Designing an antibody Fv against a Bacillales Rieske domain-containing protein

The binder covers a surface of this Rieske domain-containing protein where glutamate-rich strands meet loops bearing histidine, proline and asparagine. All structures and binding effects described here are computed predictions, not experimental findings.

Target sequence: MNEILLGSKDQFTANPCEVELNGARFFLTEKDGVYSLLSSRCPHAGYGVELENGELECPLHGWTFEVHTGRCHNVPNAKLQCFEVIDREGMLFAQIVMA

Starting binder: VH: QVQLVQSGAEVKKPGASVKVSCKAFGYTFTDYSMHWVRQAPGQGLEWVGWIFLGTDKTKYAQKFQGRVTMTRDTSISTAYMELSRLRSDDTAVYYCARPDTESGFQLLDVWGQGTMVTVSS VL: DIQMTQSPSSVSASVGDRVTIACRASQDTRRFFNWYQQRPGKAPQLLIYAANKLQSGVPSRFSGSGSGTDFTLTINSLQPEDFATYYCQQYRFNRYTFGGGTKLEIK

Predicted starting complex, target first:
């Protein structure tokens, strides 16, 4: 398990908001004080999910994803990979599992 | 066989509410969304919204936001659409419809028979 | 919501004719776009999906084209069963919008 500092939670003013870690795109999201980090990779064909107007949409088939869990709204059992985020005194750390 | 069966016709007065049901057969109910589409007599199709039946997440057309509520009862494989503060221009046939999941594309391939809702004084 | 402007609202044609129906979206829909056929007293039936792909069982005289904001349905060599109402529909961001419909009537 790799822990990666995302930054102070005060710097993330949008919910969800796009973050980049090691050249890969993710979406930082918060619900009821709980933070999560979603991969931008669509589970269908690996296309990059786009964030527009607070919505997550894959450009291939128009699948959309729930912003707090990454669960797909269109097909069963599809989801964006989701990583735990820990808040330590206002600093957010992602818990990314190495392949 | 996949089938959607809707509740019977309703007659309502302006200001009332109506709740239309849609019972699903022949597939795993919670794996799909359910869409609601209406059609006033002699008029075109109008999308009302959808509910994802596994989580009850909803999305409504802007025109109906604040007046429509979509719910489900997973124990009986039934979706509901409730429309409040009815007006005469809400008179329409209300359809439920299920999207196809096999193609990967979003399309409504199974439709209920429709429920006529008449709003008159 | 994305508005769909469908034209013409009605067309009168004869069996064997070629008919073209247009639909314009108020915003980019990519190719998240379908065509439906509706006969009187029936629920709509899917005709074309993803702008240009024919649903199973749909005759090859039907074709669709377009992307983004401008889309076209073409019916080559009309048959008697093609006299119906046609609707375009977009689904960008899982929000559906239908066009106003085109009623195709026998001349």
């Amino acid at each position: 398990m790799n822990e990666i500092l995302l930054g102070s939670k005060d710097q993330f003013t949008a919910n969800p908001c796009e973050v980049e870690l090691n050249g890969a795109r993710f979406f930082l999201t918060e619900k009821d004080g709980v933070y999560s980090l979603l991969s931008s990779r669509c589970p269908h064909a690996g296309y990059g999910v786009e964030l527009e107007n607070g919505e997550l949409e894959c450009p291939l088939h128009g699948w959309t994803f729930e912003v707090h869990t990454g669960r797909c709204h269109n097909v069963p059992n599809a989801k964006l990979q989701c990583f735990e985020v820990i808040d330590r005194e206002g600093m957010l750390f992602a818990q990314i599992v190495m392949a | 066989q996949v089938q959607l069966v809707q509740s019977g016709a309703e007659v309502k007065k302006p200001g009332a509410s109506v709740k239309v049901s849609c019972k699903a057969f022949g597939y795993t109910f919670t794996d799909y969304s359910m869409h609601w589409v209406r059609q006033a007599p002699g008029q075109g199709l109008e999308w009302v919204g959808w509910i994802f039946l596994g989580t009850d997440k909803t999305k409504y057309a802007q025109k109906f936001q604040g007046r429509v509520t979509m719910t489900r009862d997973t124990s009986i494989s039934t979706a509901y659409m409730e429309l409040s503060r009815l007006r005469s221009d809400d008179t329409a046939v209300y359809y439920c419809a299920r999207p196809d999941t096999e193609s990967g594309f979003q399309l409504l391939d199974v439709w209920g028979q429709g429920t006529m809702v008449t709003v008159s004084s | 919501d994305i508005q769909m402007t469908q034209s013409p609202s009605s067309v009168s044609a004869s069996v064997g004719d070629r008919v073209t129906i247009a639909c314009r979206a108020s915003q980019d829909t990519r190719r998240f776009f379908n065509w439906y056929q509706q006969r009187p007293g029936k629920a709509p039936q899917l005709l074309i999906y993803a702008a240009n792909k024919l649903q199973s069982g749909v005759p090859s005289r039907f074709s669709g084209s377009g992307s983004g904001t401008d889309f076209t349905l073409t019916i080559n060599s009309l048959q008697p069963e093609d006299f119906a109402t046609y609707y375009c529909q977009q689904y960008r961001f899982n929000r559906y919008t239908f066009g106003g419909g085109t009623k195709l009537e026998i001349k």

Binder residues are labelled VH or VL, and numbering is sequential along each chain. Each design is made from and compared with the working design, the best so far, which is initially the starting binder.

1. Q: Categorise VH Thr101 to Asp, VH Phe105 to Ile and VL Asn94 to Ser together: affinity-enhancing, affinity-reducing or affinity-neutral?
A: Strongly affinity-reducing, by prediction. Originally, VH Thr101 rests against target Val75, VH Phe105 meets target His61, and VL Asn94 hydrogen-bonds to target Thr64 and Asn74. The variant cannot be placed reliably, so no single mutation takes the blame.

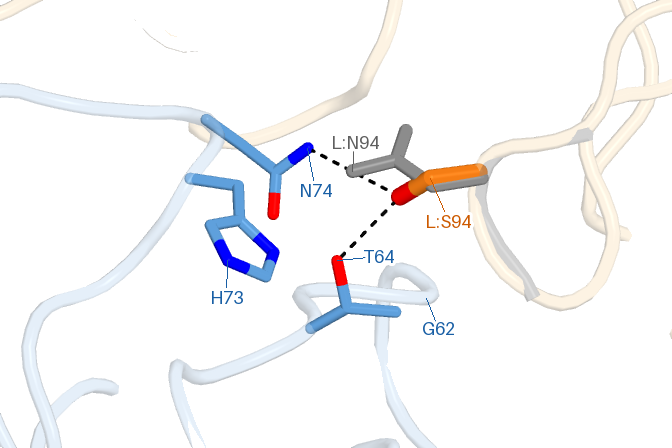
VL Asn94 to Ser (old side chain gray, new orange) is shown with target Gly62, Thr64, His73 and Asn74 (blue). Dashes in these pictures mark polar contacts in a single prediction; a bond that most other predictions lack is treated as absent in the text.

2. Q: Are VH Phe52 to His and VL Phe32 to Lys expected to increase affinity?
A: No; a large decrease is expected. VH Phe52 contacts target His73, and VL Phe32 lies across target Glu57, Pro59, His61 and Gly62. Lysine may substitute poorly for that broad ring, but the new arrangement is uncertain.

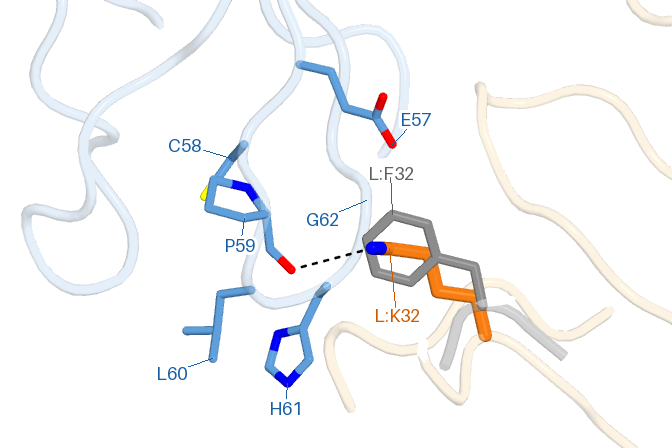
VL Phe32 to Lys is shown with target Glu57 through Gly62.

3. Q: Briefly, what is the expected effect of VH Gly104 to Phe with VL Arg92 to Lys?
A: Expected to diminish binding greatly. The VH Gly104 backbone hydrogen-bonds to target Trp63, while VL Arg92 forms salt bridges with target Glu52 and Glu57. Crowding by the ring or lysine's shorter reach could matter, though no dependable structure emerges.

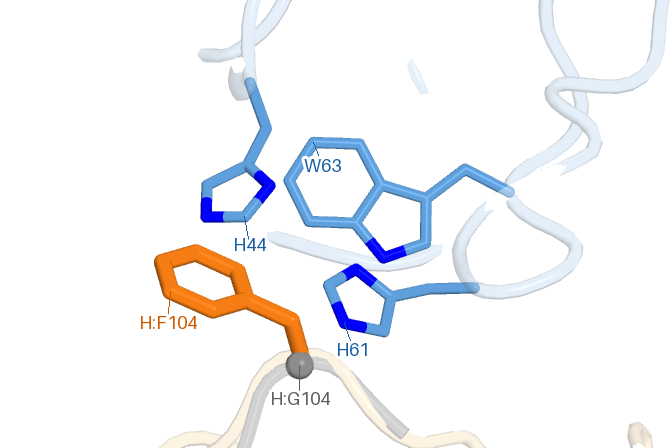
VH Gly104 to Phe is shown with target His44, His61 and Trp63.

4. Q: Categorise VH Phe52 to Gln with VL Asn94 to Gly: enhancing, reducing or neutral?
A: Predicted to be affinity-reducing. The pair replaces the ring against target His73 and removes the amide bonded to target Thr64 and Asn74. The resulting contacts are unresolved, and the starting binder remains the working design.

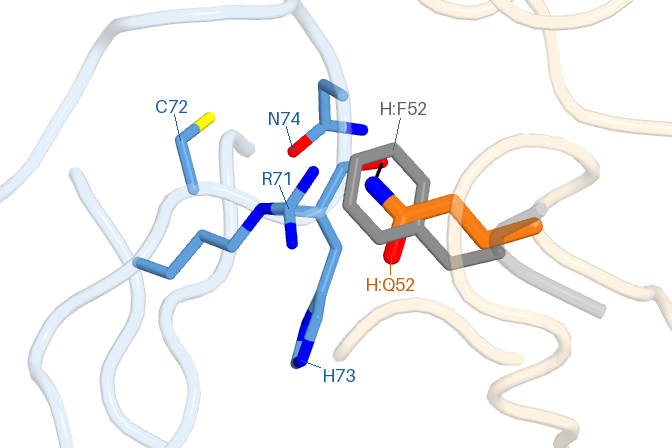
VH Phe52 to Gln is shown with target Arg71 through Asn74.

5. Q: Is VH Phe52 to Gln alone expected to increase affinity?
A: Yes, an increase is expected. Glutamine still lies against target His73 and adds hydrogen bonds to the backbone of target Cys72 and His73, which a phenyl ring cannot form. This suggests that VL Asn94 to Gly is the liability in design 4. VH Gln52 is carried forward.

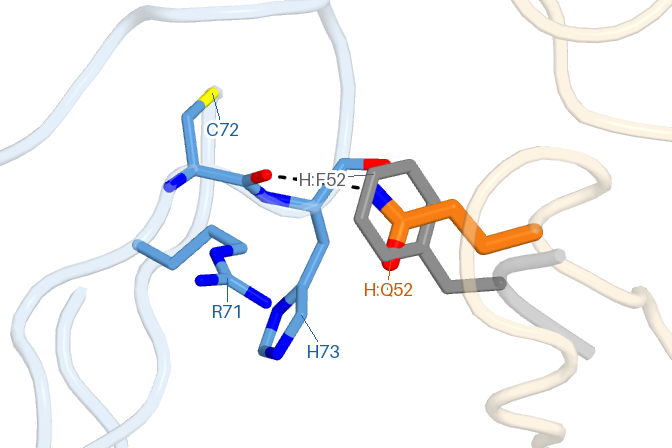
VH Phe52 to Gln is shown with target Arg71, Cys72 and His73.

6. Q: In short, how should VH Asp31 to Ile affect binding?
A: Expected to diminish binding. Both side chains only graze target Pro76, so the contacts do not explain the decline.

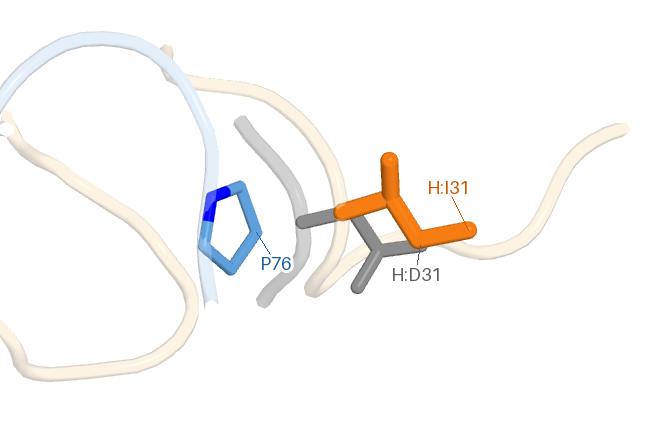
VH Asp31 to Ile is shown with target Pro76.

7. Q: Categorise VH Ser33 to Asn: enhancing, reducing or neutral?
A: Affinity-enhancing in the model. Serine makes no lasting contact, whereas the longer asparagine hydrogen-bonds to the backbone of target His73. That bond apparently outweighs the loss of packing between VL Arg92 and target Glu57. VH Asn33 joins the working design.

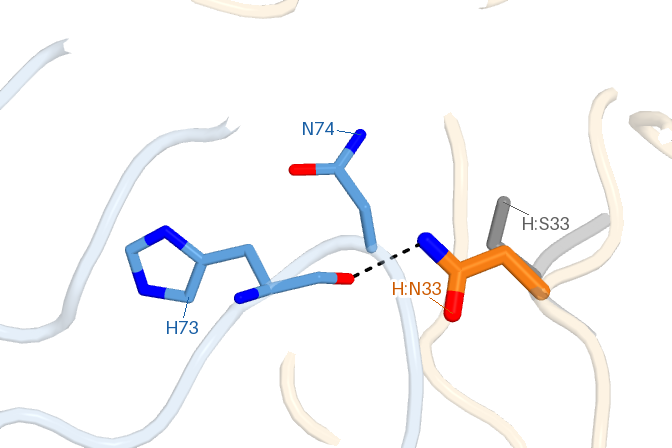
VH Ser33 to Asn is shown with target His73 and Asn74.

8. Q: Is VH Gln106 to Arg expected to increase affinity?
A: No; a large decrease is expected. Glutamine hydrogen-bonds to target Asn74 and the backbone of target Gly62, while arginine finds no stable partner. Its length and charge probably suit this site poorly.

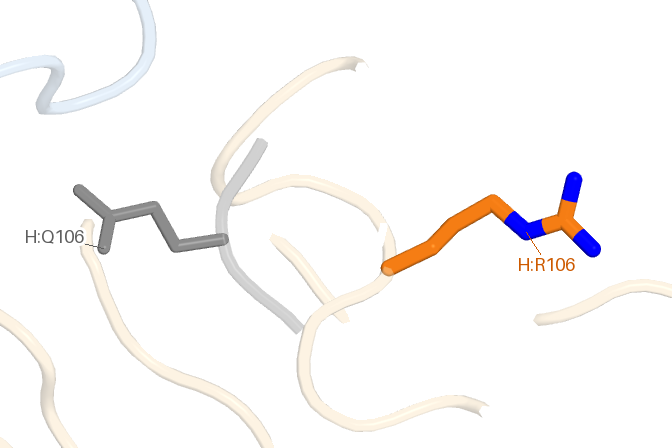
VH Gln106 to Arg is shown with the old binder laid onto the new pose and no target residue near enough to draw.

9. Q: Briefly, what is the expected effect of VL Arg30 to Gly?
A: Expected to diminish binding sharply. Arginine forms a salt bridge with target Glu50 and leans on target Pro59; glycine does neither. VH Gln106 also loses its bond to target Gly62, suggesting that this arginine helps seat the wider interface.

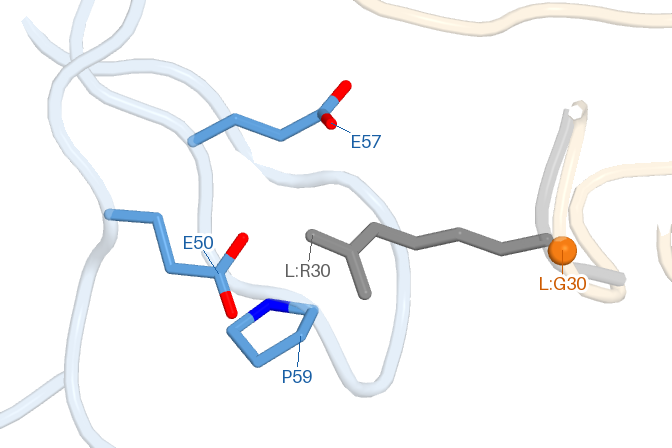
VL Arg30 to Gly is shown with target Glu50, Glu57 and Pro59.

10. Q: Categorise VH Gly104 to Leu with VL Phe93 to Met: enhancing, reducing or neutral?
A: Computed to be affinity-reducing. Leucine trades the backbone bond to target Trp63 for packing against target His44 and His61. Methionine keeps the contacts with target Glu52 and Glu57 but loses target Glu55. Either loss could be responsible.

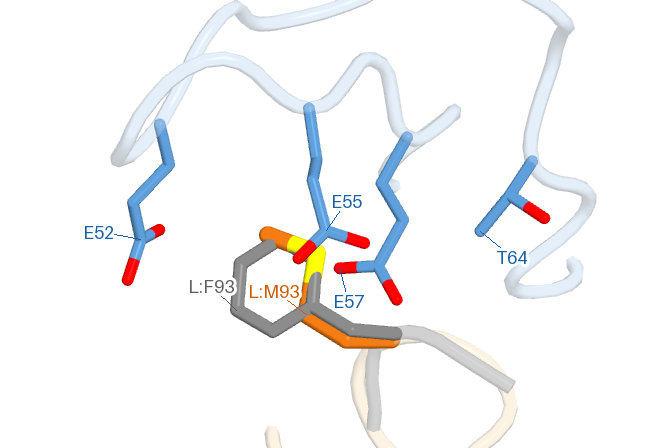
VL Phe93 to Met is shown with target Glu52, Glu55, Glu57 and Thr64.

11. Q: Are VH Phe105 to Ile and VL Arg92 to Thr expected to increase affinity?
A: No; a decrease is expected. Isoleucine preserves contact with target His61, and VH Asp31 settles against target Pro76. Neutral threonine, however, gives up the salt bridges to target Glu52 and Glu57, a plausible cause that this pair cannot isolate.

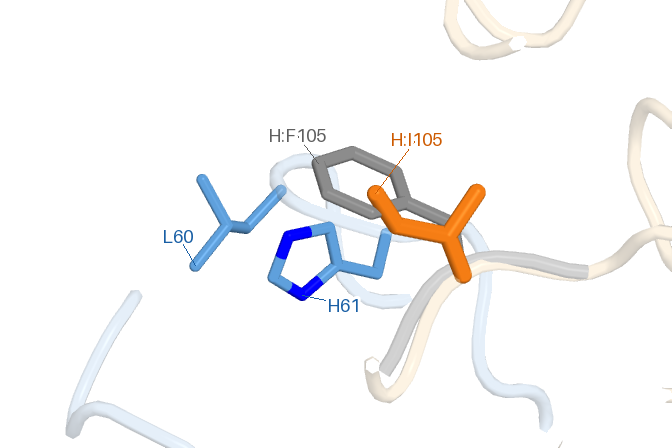
VH Phe105 to Ile is shown with target Leu60 and His61.

12. Q: In short, how should VH Tyr32 to His with VL Lys53 to Thr affect binding?
A: Expected to enhance binding. Neither position touches the target consistently, before or after, so the contacts leave the gain unexplained. Both mutations enter the working design.

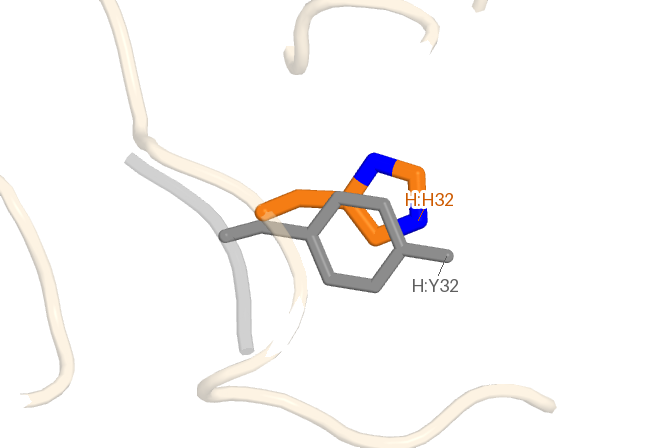
VH Tyr32 to His is shown with no target residue near enough to draw.

13. Q: Categorise VH Lys57 to Ile: enhancing, reducing or neutral?
A: Predicted to be roughly affinity-neutral. Lysine forms a salt bridge with target Glu66 and contacts target His73, whereas isoleucine merely brushes target Arg71. VL Arg30 also loses a bridge to target Glu57. These interactions seem to add little overall, and the working design keeps lysine.

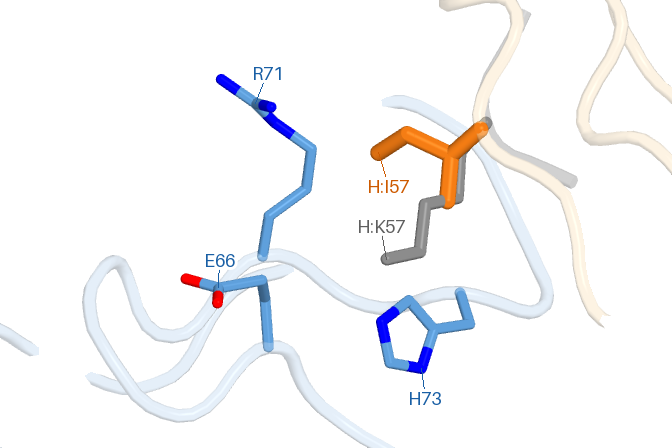
VH Lys57 to Ile is shown with target Glu66, Arg71 and His73.

14. Q: Are VH Trp50 to Phe and VL Arg92 to Ser expected to increase affinity?
A: No; a large decrease is expected. The pair shrinks the ring against target His73 and removes the charge paired with target Glu52 and Glu57. Both may matter, but the modelled complex is too uncertain to say.

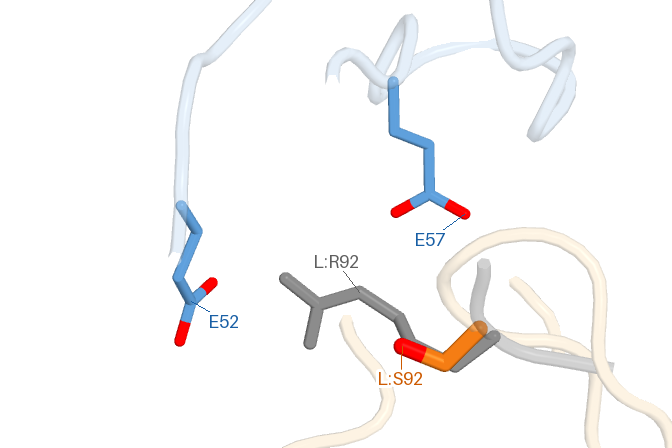
VL Arg92 to Ser is shown with target Glu52 and Glu57.

15. Q: Briefly, what is the expected effect of combining VH Gly54 to Asn, VH Gln106 to Ile and VL Phe93 to Leu?
A: Expected to enhance binding. Unlike glycine, VH Asn54 reaches the target, touching its Pro76 and hydrogen-bonding to its Asn77. VH Ile106 exchanges a hydrogen bond to target Asn74 for packing against that residue and target Trp63. VL Leu93 retains phenylalanine's contacts. Elsewhere, VH Asn33 and VL Tyr91 gain hydrogen bonds to the target backbone at Asn74 and His61, respectively, and VL Asn94 bonds to target His73. VH Gln52 loses its packing against target His73, and VH Lys57 and Lys59 lose their bridges to target Glu66 and Glu55. All three mutations are kept, though none can be credited alone.

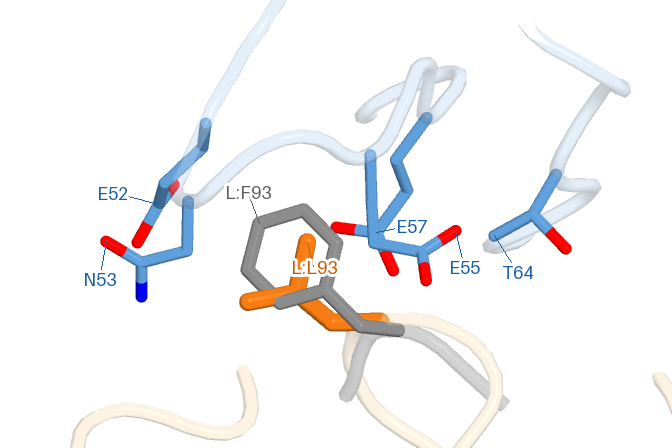
VL Phe93 to Leu is shown with target Glu52, Asn53, Glu55, Glu57 and Thr64.

16. Q: Categorise VH Lys59 to Arg, VL Phe32 to Trp and VL Arg92 to Gly together: enhancing, reducing or neutral?
A: Predicted to be strongly affinity-reducing. In the working design, VH Lys59 has no regular target partner, VL Phe32 covers target Glu57 and Pro59 through Gly62, and VL Arg92 bridges target Glu52 and Glu57. Lost charge or a bulkier ring could be responsible, but the variant has no trustworthy placement.

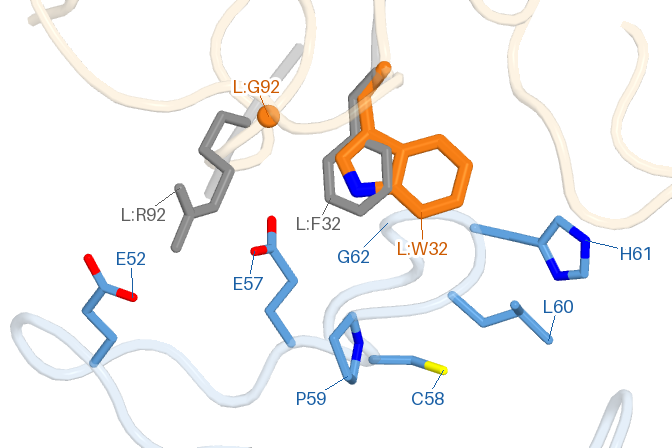
VL Phe32 to Trp and VL Arg92 to Gly are laid onto the earlier design's pose, with target Glu52 and Glu57 through Gly62.

Design 15 is the best overall, with a confidently modelled interface and far better predicted binding than the start. It carries VH His32, Asn33, Gln52, Asn54 and Ile106, plus VL Thr53 and Leu93.

Final binder: VH: QVQLVQSGAEVKKPGASVKVSCKAFGYTFTDHNMHWVRQAPGQGLEWVGWIQLNTDKTKYAQKFQGRVTMTRDTSISTAYMELSRLRSDDTAVYYCARPDTESGFILLDVWGQGTMVTVSS VL: DIQMTQSPSSVSASVGDRVTIACRASQDTRRFFNWYQQRPGKAPQLLIYAANTLQSGVPSRFSGSGSGTDFTLTINSLQPEDFATYYCQQYRLNRYTFGGGTKLEIK

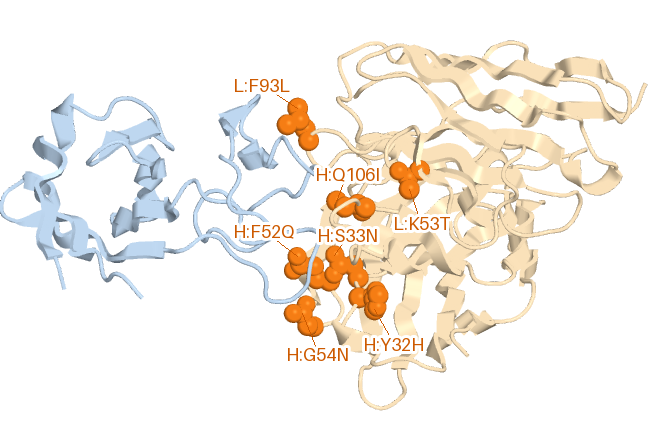
The final complex shows the target in pale blue, the binder in pale orange and side chains changed from the start as orange spheres.

Along the target loop from Cys72 to Asn77, the predictions favor neutral amides that form hydrogen bonds. Single mutations support VH Gln52 and Asn33, which reach the target backbone, while support for VH Asn54 and VL Asn94 is indirect. Opposite the target's acidic strands, they favor arginine at VL 30 and, judging only from combined mutations, at VL 92.

The favored packing comes from aromatic VH Trp50, VH Phe105 and VL Phe32, with aliphatic VH Ile106 and VL Leu93, while VH Gly104 supplies a backbone bond. The predictions disfavor arginine at VH 106, glycine at VL 30 and isoleucine at VH 31. More tentatively, they argue against adding bulk at VH 104, shortening VL Asn94, or replacing VL Phe32 or Arg92.